# Refining a minibinder against a Proteus PemK/MazF family toxin

The target is a PemK/MazF family toxin from a Proteus type II toxin-antitoxin system. Its binding site spans strands, loops and short helical stretches, which a 65-residue minibinder meets mainly with one strand and two helices.

Target sequence: MDASIKTNKRYPDNIQQDEMHKRRPAIVVKADDRGVKVIPLTSKKPHDLAVNSSIFKLSDESIKNIGDLAKKETYALCDMIQTVCVTRILPPLFKLKGYNQYYRNEDYRASLCRGDKKLLDKGLLSSISKNKFYTEIEELRKTNKNLESELYSLKNDLLILKEMYMYTHESNALYIDEVDNEILLYKNSIE

Starting binder: GDDDDEEIEELKREIREIESGTPSPFNGRIVEVGDEADLTKDDYKVIVRYLRSQLRYAERERRRR

Modelled complex:
């Protein structure tokens, strides 16, 4: 009776039994005046990794030098996001080179690598069954990049054509911006 | 104590002042989340220093944008 009462009072209603309630590494998703939203990290390989799109493995680039994380495969559990008080946020532990000792690296400021940031976004959207939005965002990004490339190419082609026109007997321009005036005058003349 | 509570509330107020200007402090970084039953007075000193460092960094990043 009494032991169960003590353990039950330590869990908020919305926290699962295996959720974070010990000192654990985590990724910060957002910090504001309501708290710090974090995703727990684990070195224990999840059994559902292949089918659970809310879980991803961190790259070595993102976890190098952080305590024992760099020695083991590390997984982010995006579906176990929780909000914690800012008074629980410690700098990560780093291992002192040449010693079996750890220190809190208060100067650590590295973000996740670019690839891991994409996996984080995908995992977060998957945790609330919104994978479709991730796909739509990526399709729009690709389209935007293609349009920017096309615009750049067209601008360059236009510059070349203006320069070629300057060499003709039809142009009085000595500079590209004078060609713009000739183009405007011609446009007005063909209405 | 009361002194610790006041310092924490000041830090929460500093977070609110930065929020609207993204990036938020800590965002996208690996940290360690402590257990309140396990945190010592020395841990809280480290926590406060770290938060202040992250808030200063977030403010610098906001100004560069």
């Amino acid at each position: 009776m009494d032991a169960s009462i003590k353990t039950n009072k330590r869990y908020p209603d919305n926290i699962q039994q295996d959720e974070m309630h010990k000192r654990r590494p985590a990724i910060v998703v957002k910090a504001d005046d309501r708290g710090v939203k974090v995703i727990p990290l684990t070195s224990k390989k999840p059994h559902d990794l292949a089918v659970n799109s809310s879980i991803f493995k961190l790259s070595d680039e993102s976890i190098k030098n952080i305590g024992d994380l760099a020695k083991k495969e590390t997984y982010a559990l995006c579906d176990m996001i929780q909000t914690v008080c800012v008074t629980r946020i410690l700098p990560p532990l780093f291992k002192l080179k040449g010693y079996n000792q750890y220190y809190r690296n208060e100067d650590y400021r590295a973000s996740l690598c670019r690839g891991d940031k994409k996996l984080l976004d995908k995992g977060l959207l998957s945790s609330i069954s919104k994978n479709k939005f991730y796909t739509e965002i990526e399709e729009l990004r690709k389209t935007n990049k293609n349009l920017e490339s096309e615009l750049y190419s067209l601008k360059n082609d236009l510059l070349i054509l203006k320069e070629m026109y300057m060499y003709t007997h039809e142009s009085n321009a000595l500079y590209i911006d004078e060609v713009d005036n000739e183009i405007l005058l011609y446009k007005n003349s063909i209405e | 104590g009361d002194d610790d509570d006041e310092e924490i509330e000041e830090l929460k107020r500093e977070i609110r002042e930065i929020e609207s200007g993204t990036p938020s402090p800590f965002n996208g970084r690996i940290v360690e989340v402590g257990d309140e039953a396990d945190l010592t007075k020395d841990d809280y000193k480290v926590i406060v220093r770290y938060l202040r460092s992250q808030l200063r960094y977030a403010e610098r990043e906001r100004r560069r944008r």

All structures and outcomes here reflect a computational view of the interface, not laboratory measurements. Each step is compared with the parent sequence, meaning the best design so far. Substitutions are always in the binder.

## Step 1: Glu19Phe + Val46Leu + Gln54Ile

Glu19, on the first helix, lies against the target's like-charged Asp32. On the second helix, Val46 contacts target Pro91 and Glu106, while Gln54 grazes Tyr108 and Arg109.

With these substitutions, the binder is predicted to hold the target more firmly, and the variant becomes the parent sequence. Phe19 covers target Ala31, Asp32, Val36 and Val86, Leu46 reaches Leu90, Pro91 and Arg104, and Ile54 makes no lasting contact. Trading repulsion for nonpolar packing probably helps, though no substitution is isolated.

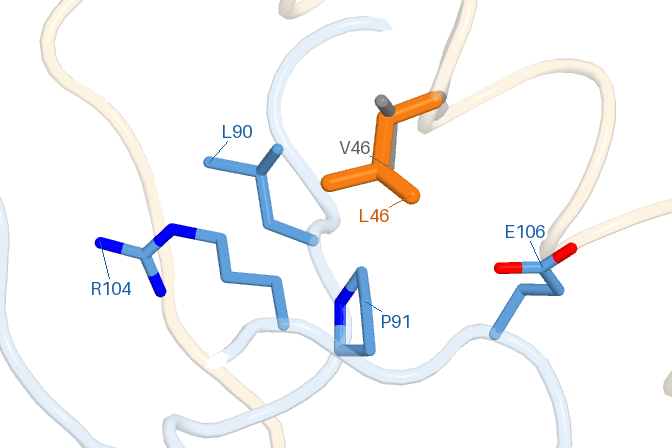
Val46Leu near target Leu90, Pro91, Arg104 and Glu106, with the old side chain gray, the new one orange and target residues blue. The close-ups each come from a single predicted structure, whose polar contacts are dashed; only those that persist from model to model count as bonds in the text.

## Step 2: Pro25Ala + Tyr57Asp

Loop residue Pro25 has no consistent target contact. Tyr57, on the second helix, rests against target Arg109.

Introducing the pair increases predicted affinity, so both carry forward. Asp57 forms a salt bridge with Arg109, and binder Ile30 picks up target Ser62 and Ser111. The charge pairing may contribute, but so may a loop adjustment around Ala25, which itself stays clear of the target.

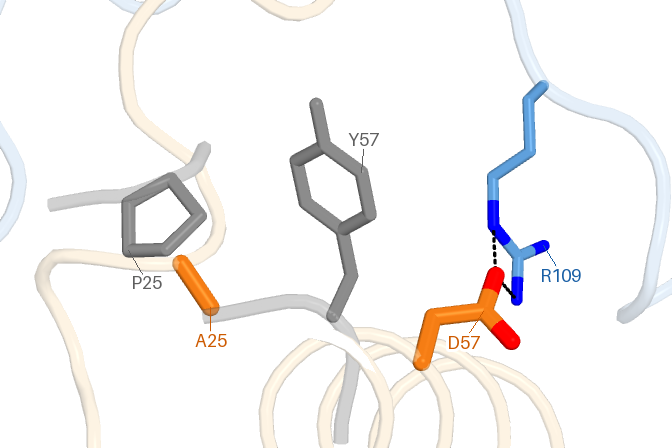
Tyr57Asp and Pro25Ala, shown with target Arg109.

## Step 3: Gly34Pro + Ala37Glu

Gly34, just past the binder's strand, hydrogen bonds through its backbone to target Arg88. Ala37 makes no regular contact.

Swapping these in is expected to leave an about equally good binder, so the parent sequence stays. Pro34 loses the backbone-to-backbone bond, as suits a residue without an amide hydrogen, but keeps another bond to Arg88 and meets target Leu90. These effects may cancel. Glu37 finds no partner.

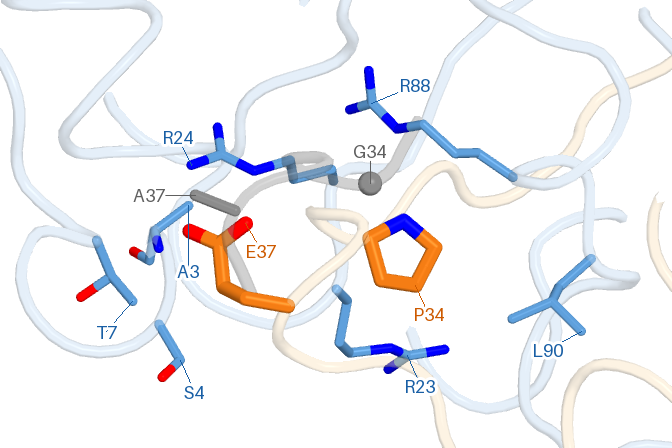
Gly34Pro and Ala37Glu, with target residues including Arg23, Arg88 and Leu90.

## Step 4: Pro23Gly + Gly34Pro

Loop residue Pro23 sits against target Ala31 and Asp32, while Gly34 bonds to Arg88.

In the prediction, this variant may well bind as tightly as the parent sequence, which is retained. Gly23 only brushes Ala31, and Pro34 repeats its trade of a hydrogen bond for Leu90 contact. Pro23's packing appears dispensable here.

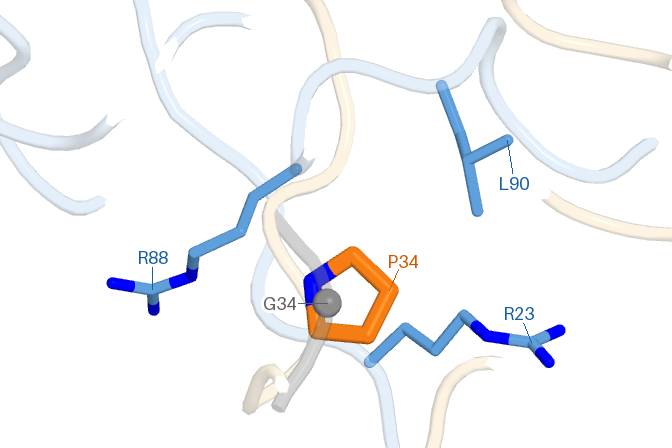
Gly34Pro beside target Arg23, Arg88 and Leu90.

## Step 5: Gly28Ala + Glu32Asp + Asp43Glu

In the binder's strand, Gly28 makes backbone bonds with target Val28 and Leu112. Glu32 touches target Arg23, bonds to Leu90's backbone and forms a salt bridge with Arg104. Asp43, on the second helix, pairs with Arg23.

Applied to this binder, the set is predicted to be severely detrimental, and it is dropped. No reliable bound arrangement emerges, so there are no contacts to explain the loss. A methyl at position 28 could crowd the strand pairing, or the altered acids could be responsible.

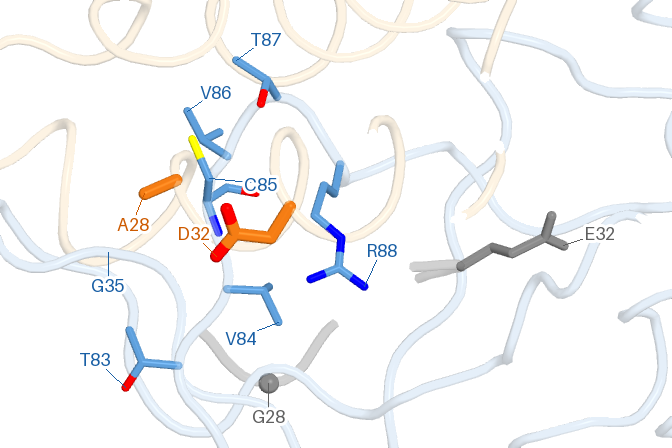
Glu32Asp and Gly28Ala, with the variant overlaid on the earlier pose and target Gly35 and Thr83 through Arg88 drawn.

## Step 6: Arg16Ser + Val31Thr

Arg16, on the first helix, skims target Val86 and Thr87. Strand residue Val31 bonds to target Ala26's backbone and nestles against Val28 and Ile89.

With this pair, the modelled binder holds the target far less firmly, and neither substitution is kept. Again, its position on the target is uncertain. Threonine resembles valine in shape but would put a hydroxyl against nonpolar side chains, a plausible cost that cannot be separated from Arg16Ser.

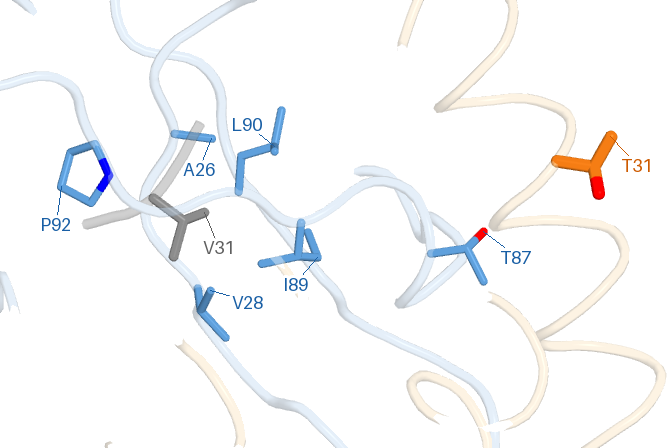
Val31Thr overlaid on the earlier pose, near target Ala26, Val28 and Ile89.

## Step 7: Glu32Ala + Val33Ile

Glu32 engages target Arg23, Leu90 and Arg104. Its strand neighbor Val33 bonds to target Arg24's backbone and contacts Val38, Val84 and Arg88.

Introducing these leaves computed affinity essentially unchanged, and the parent sequence stands. Both backbone bonds survive. Ala32 gives up the salt bridge but touches Leu90, while Ile33 adds target Ala26. The bridge seems expendable, unless the extra packing compensates.

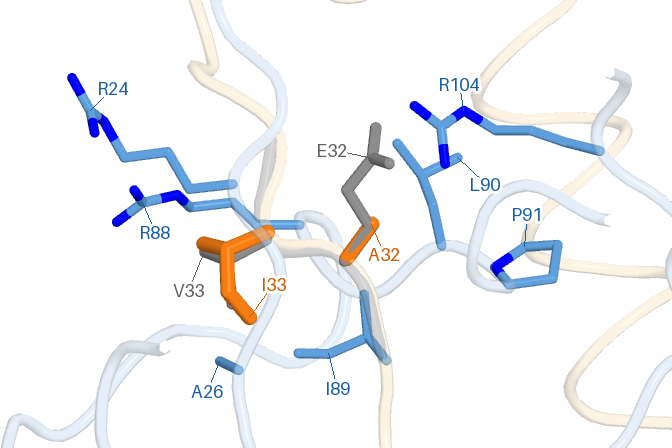
Val33Ile and Glu32Ala among target Arg24, Ala26, Arg88, Leu90 and Arg104.

## Step 8: Gly21Glu + Thr22Ala + Gly34Pro

Gly21 and Thr22, where the first helix ends, have no stable target contacts. Gly34 bonds to target Arg88.

Swapping in all three should, by prediction, give a comparable binder, so nothing carries forward. Glu21 and Ala22 remain uninvolved, and Pro34 again meets Leu90. Three similar results suggest that position 34 tolerates proline without benefiting.

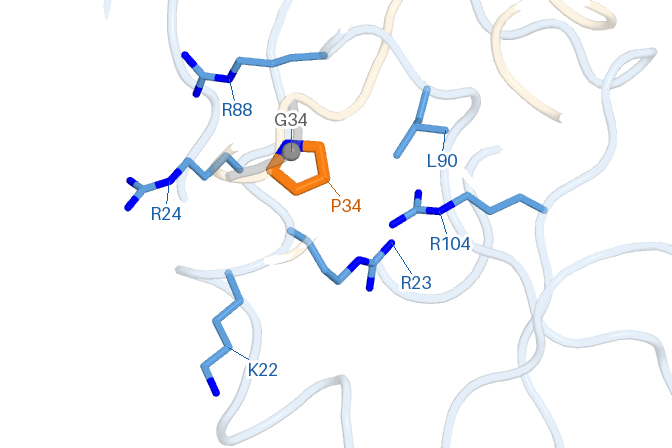
Gly34Pro, with target Arg23, Arg24, Arg88 and Leu90 among the residues drawn.

## Step 9: Phe19Leu + Ile54Glu

Phe19 spans target Ala31, Asp32, Val36 and Val86, whereas Ile54 hardly reaches Arg109.

As modelled, this variant may well bind less tightly than the parent sequence, and it is set aside. Leu19 retains only Val86, and binder Asn27 loses its bond to Ala31. Glu54 gains a salt bridge with Arg109, so the likelier cause is that leucine covers less of the patch than an aromatic ring does.

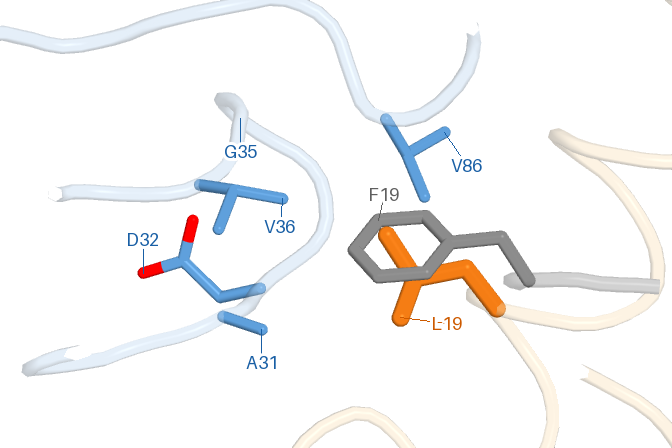
Phe19Leu facing target Ala31, Asp32, Val36 and Val86.

## Step 10: Phe26Ile + Val31Pro + Arg49Pro

Loop residue Phe26 lightly touches target Val28 and Ala31. Val31 engages Ala26, Val28 and Ile89, and Arg49, on the second helix, forms a salt bridge with Glu106.

Applied together, these are predicted to be roughly neutral, leaving the parent sequence in place. Ile26 settles against Val28, Ala31 and Val36, while Pro49 touches Glu106 without the bridge. Pro31 preserves valine's contacts, including a backbone bond, consistent with this spot preferring nonpolar side chains.

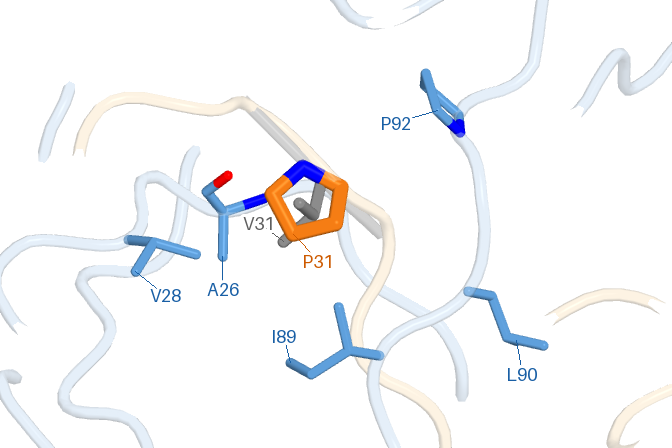
Val31Pro next to target Ala26, Val28 and Ile89.

## Step 11: Ile15Ser + Ile30Val

Ile15, on the first helix, leans on target Val86 and Thr87. Strand residue Ile30 contacts Ser62, Ile66, Ala110, Ser111 and Leu112, and bonds to Ala110's backbone.

With both shortened, the binder is predicted to hold on about as firmly, and the parent sequence remains. Ser15 makes only glancing contact. Val30 loses Ser62 and Leu112 but keeps the rest, which apparently suffices.

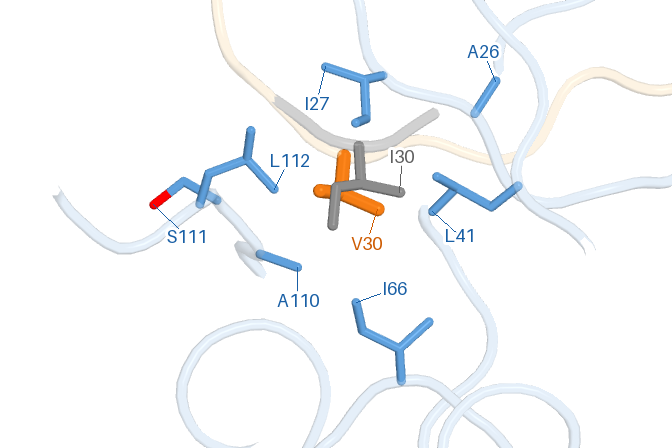
Ile30Val with target Ile66, Ala110, Ser111 and Leu112.

## Step 12: Ile15Val + Asp42Glu

Ile15 contacts target Val86 and Thr87, while Asp42, on the second helix, has no persistent partner.

Introducing these leaves predicted affinity much the same, so neither is adopted. Val15 keeps both contacts and Glu42 gains none, which probably explains why so little changes.

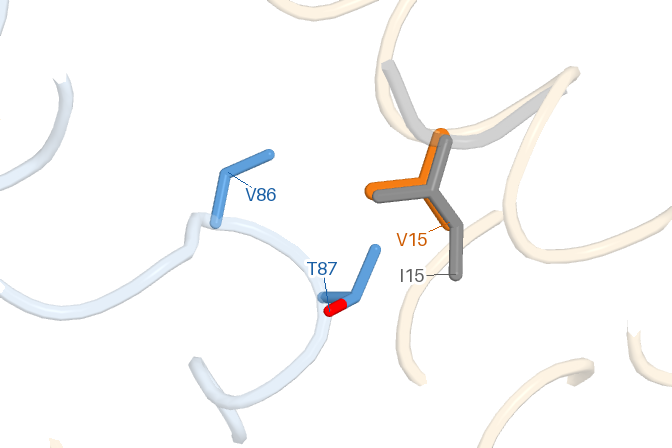
Ile15Val against target Val86 and Thr87.

## Step 13: Ile15His + Ile47Trp

Ile15 lies on target Val86 and Thr87. Ile47, on the second helix, fits against Ile89 and Leu90.

Swapping in this pair is expected to leave a much weaker binder, and it is discarded. His15 keeps only Val86. Trp47 touches Ile89 and bonds to its backbone but loses Leu90, while binder Phe19 and Ile30 also shed contacts. The bulkier side chains may displace the binder, with tryptophan the likelier suspect.

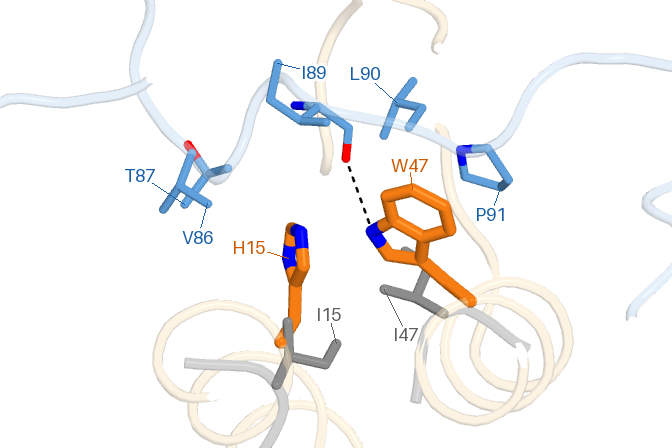
Ile47Trp and Ile15His near target Val86, Thr87, Ile89 and Leu90, with the old binder overlaid on the new pose.

## Step 14: Ile15Val + Glu32Asp + Asp43Pro

Ile15 touches target Val86 and Thr87, Glu32 engages Arg23, Leu90 and Arg104, and Asp43 pairs with Arg23.

By prediction, this variant may well bind far less tightly, so the parent sequence is kept. Val15 and Asp32 preserve their predecessors' contacts, but Pro43 loses the salt bridge, and binder Pro23 and Asn27 lose contact with target Ala31. Since Val15 is tolerated in step 12, suspicion falls on proline disturbing the helix or aspartate suiting the strand poorly. Step 5 also alters both positions, so they remain entangled.

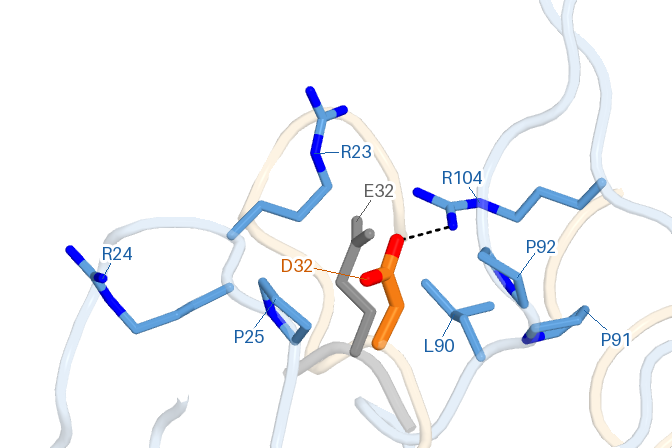
Glu32Asp amid target Arg23, Leu90, Pro92 and Arg104.

## Step 15: Arg16Ile + Arg49Glu + Asp57Met

Arg16 grazes target Val86 and Thr87. Arg49 and Asp57 form salt bridges with target Glu106 and Arg109, respectively.

Applied to the parent sequence, the trio is predicted to be about neutral and is not adopted. Ile16 contacts Thr87, Glu49 disengages, and Met57 lies against Arg109. Losing both bridges at no evident cost suggests that neither is essential, and that step 2's gain need not come from charge.

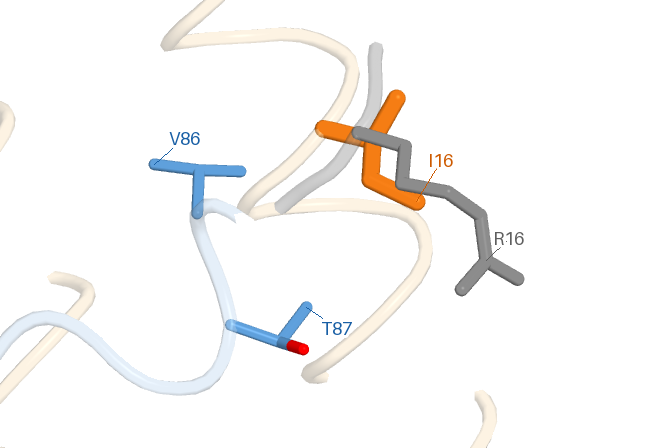
Arg16Ile beside target Val86 and Thr87.

## What this target wants from a binder

The best design comes from step 2 and carries Glu19Phe + Pro25Ala + Val46Leu + Gln54Ile + Tyr57Asp. It has a confidently modelled interface and is predicted to bind far better than the start.

Final binder: GDDDDEEIEELKREIREIFSGTPSAFNGRIVEVGDEADLTKDDYKLIVRYLRSILRDAERERRRR

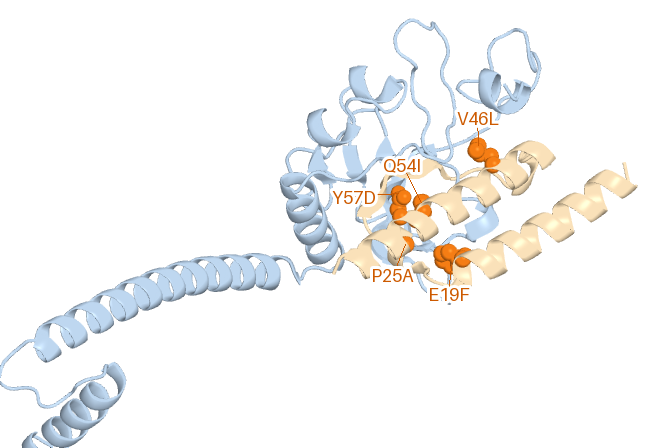
The final complex, with the target pale blue, the binder pale orange and side chains that differ from the start as orange spheres.

The predictions favor a binder strand, residues 28 to 33, whose backbone pairs with target Arg24, Ala26, Val28, Leu90, Ala110 and Leu112. Its side chains are best kept nonpolar: Ile or Val at 30 and 33, and Val or Pro at 31. Around it, they favor aromatic Phe19 over target Ala31, Val36 and Val86, with Leu46, Ile47 and Tyr50 covering the Ile89 to Pro91 stretch, although Tyr50 is never varied. Salt bridges from binder positions 32, 49 and 57 appear negotiable.

The modelled losses, all from combined substitutions, argue against shrinking Phe19, enlarging Gly28 or Ile47, making position 31 polar, and pairing Asp32 with a change at Asp43.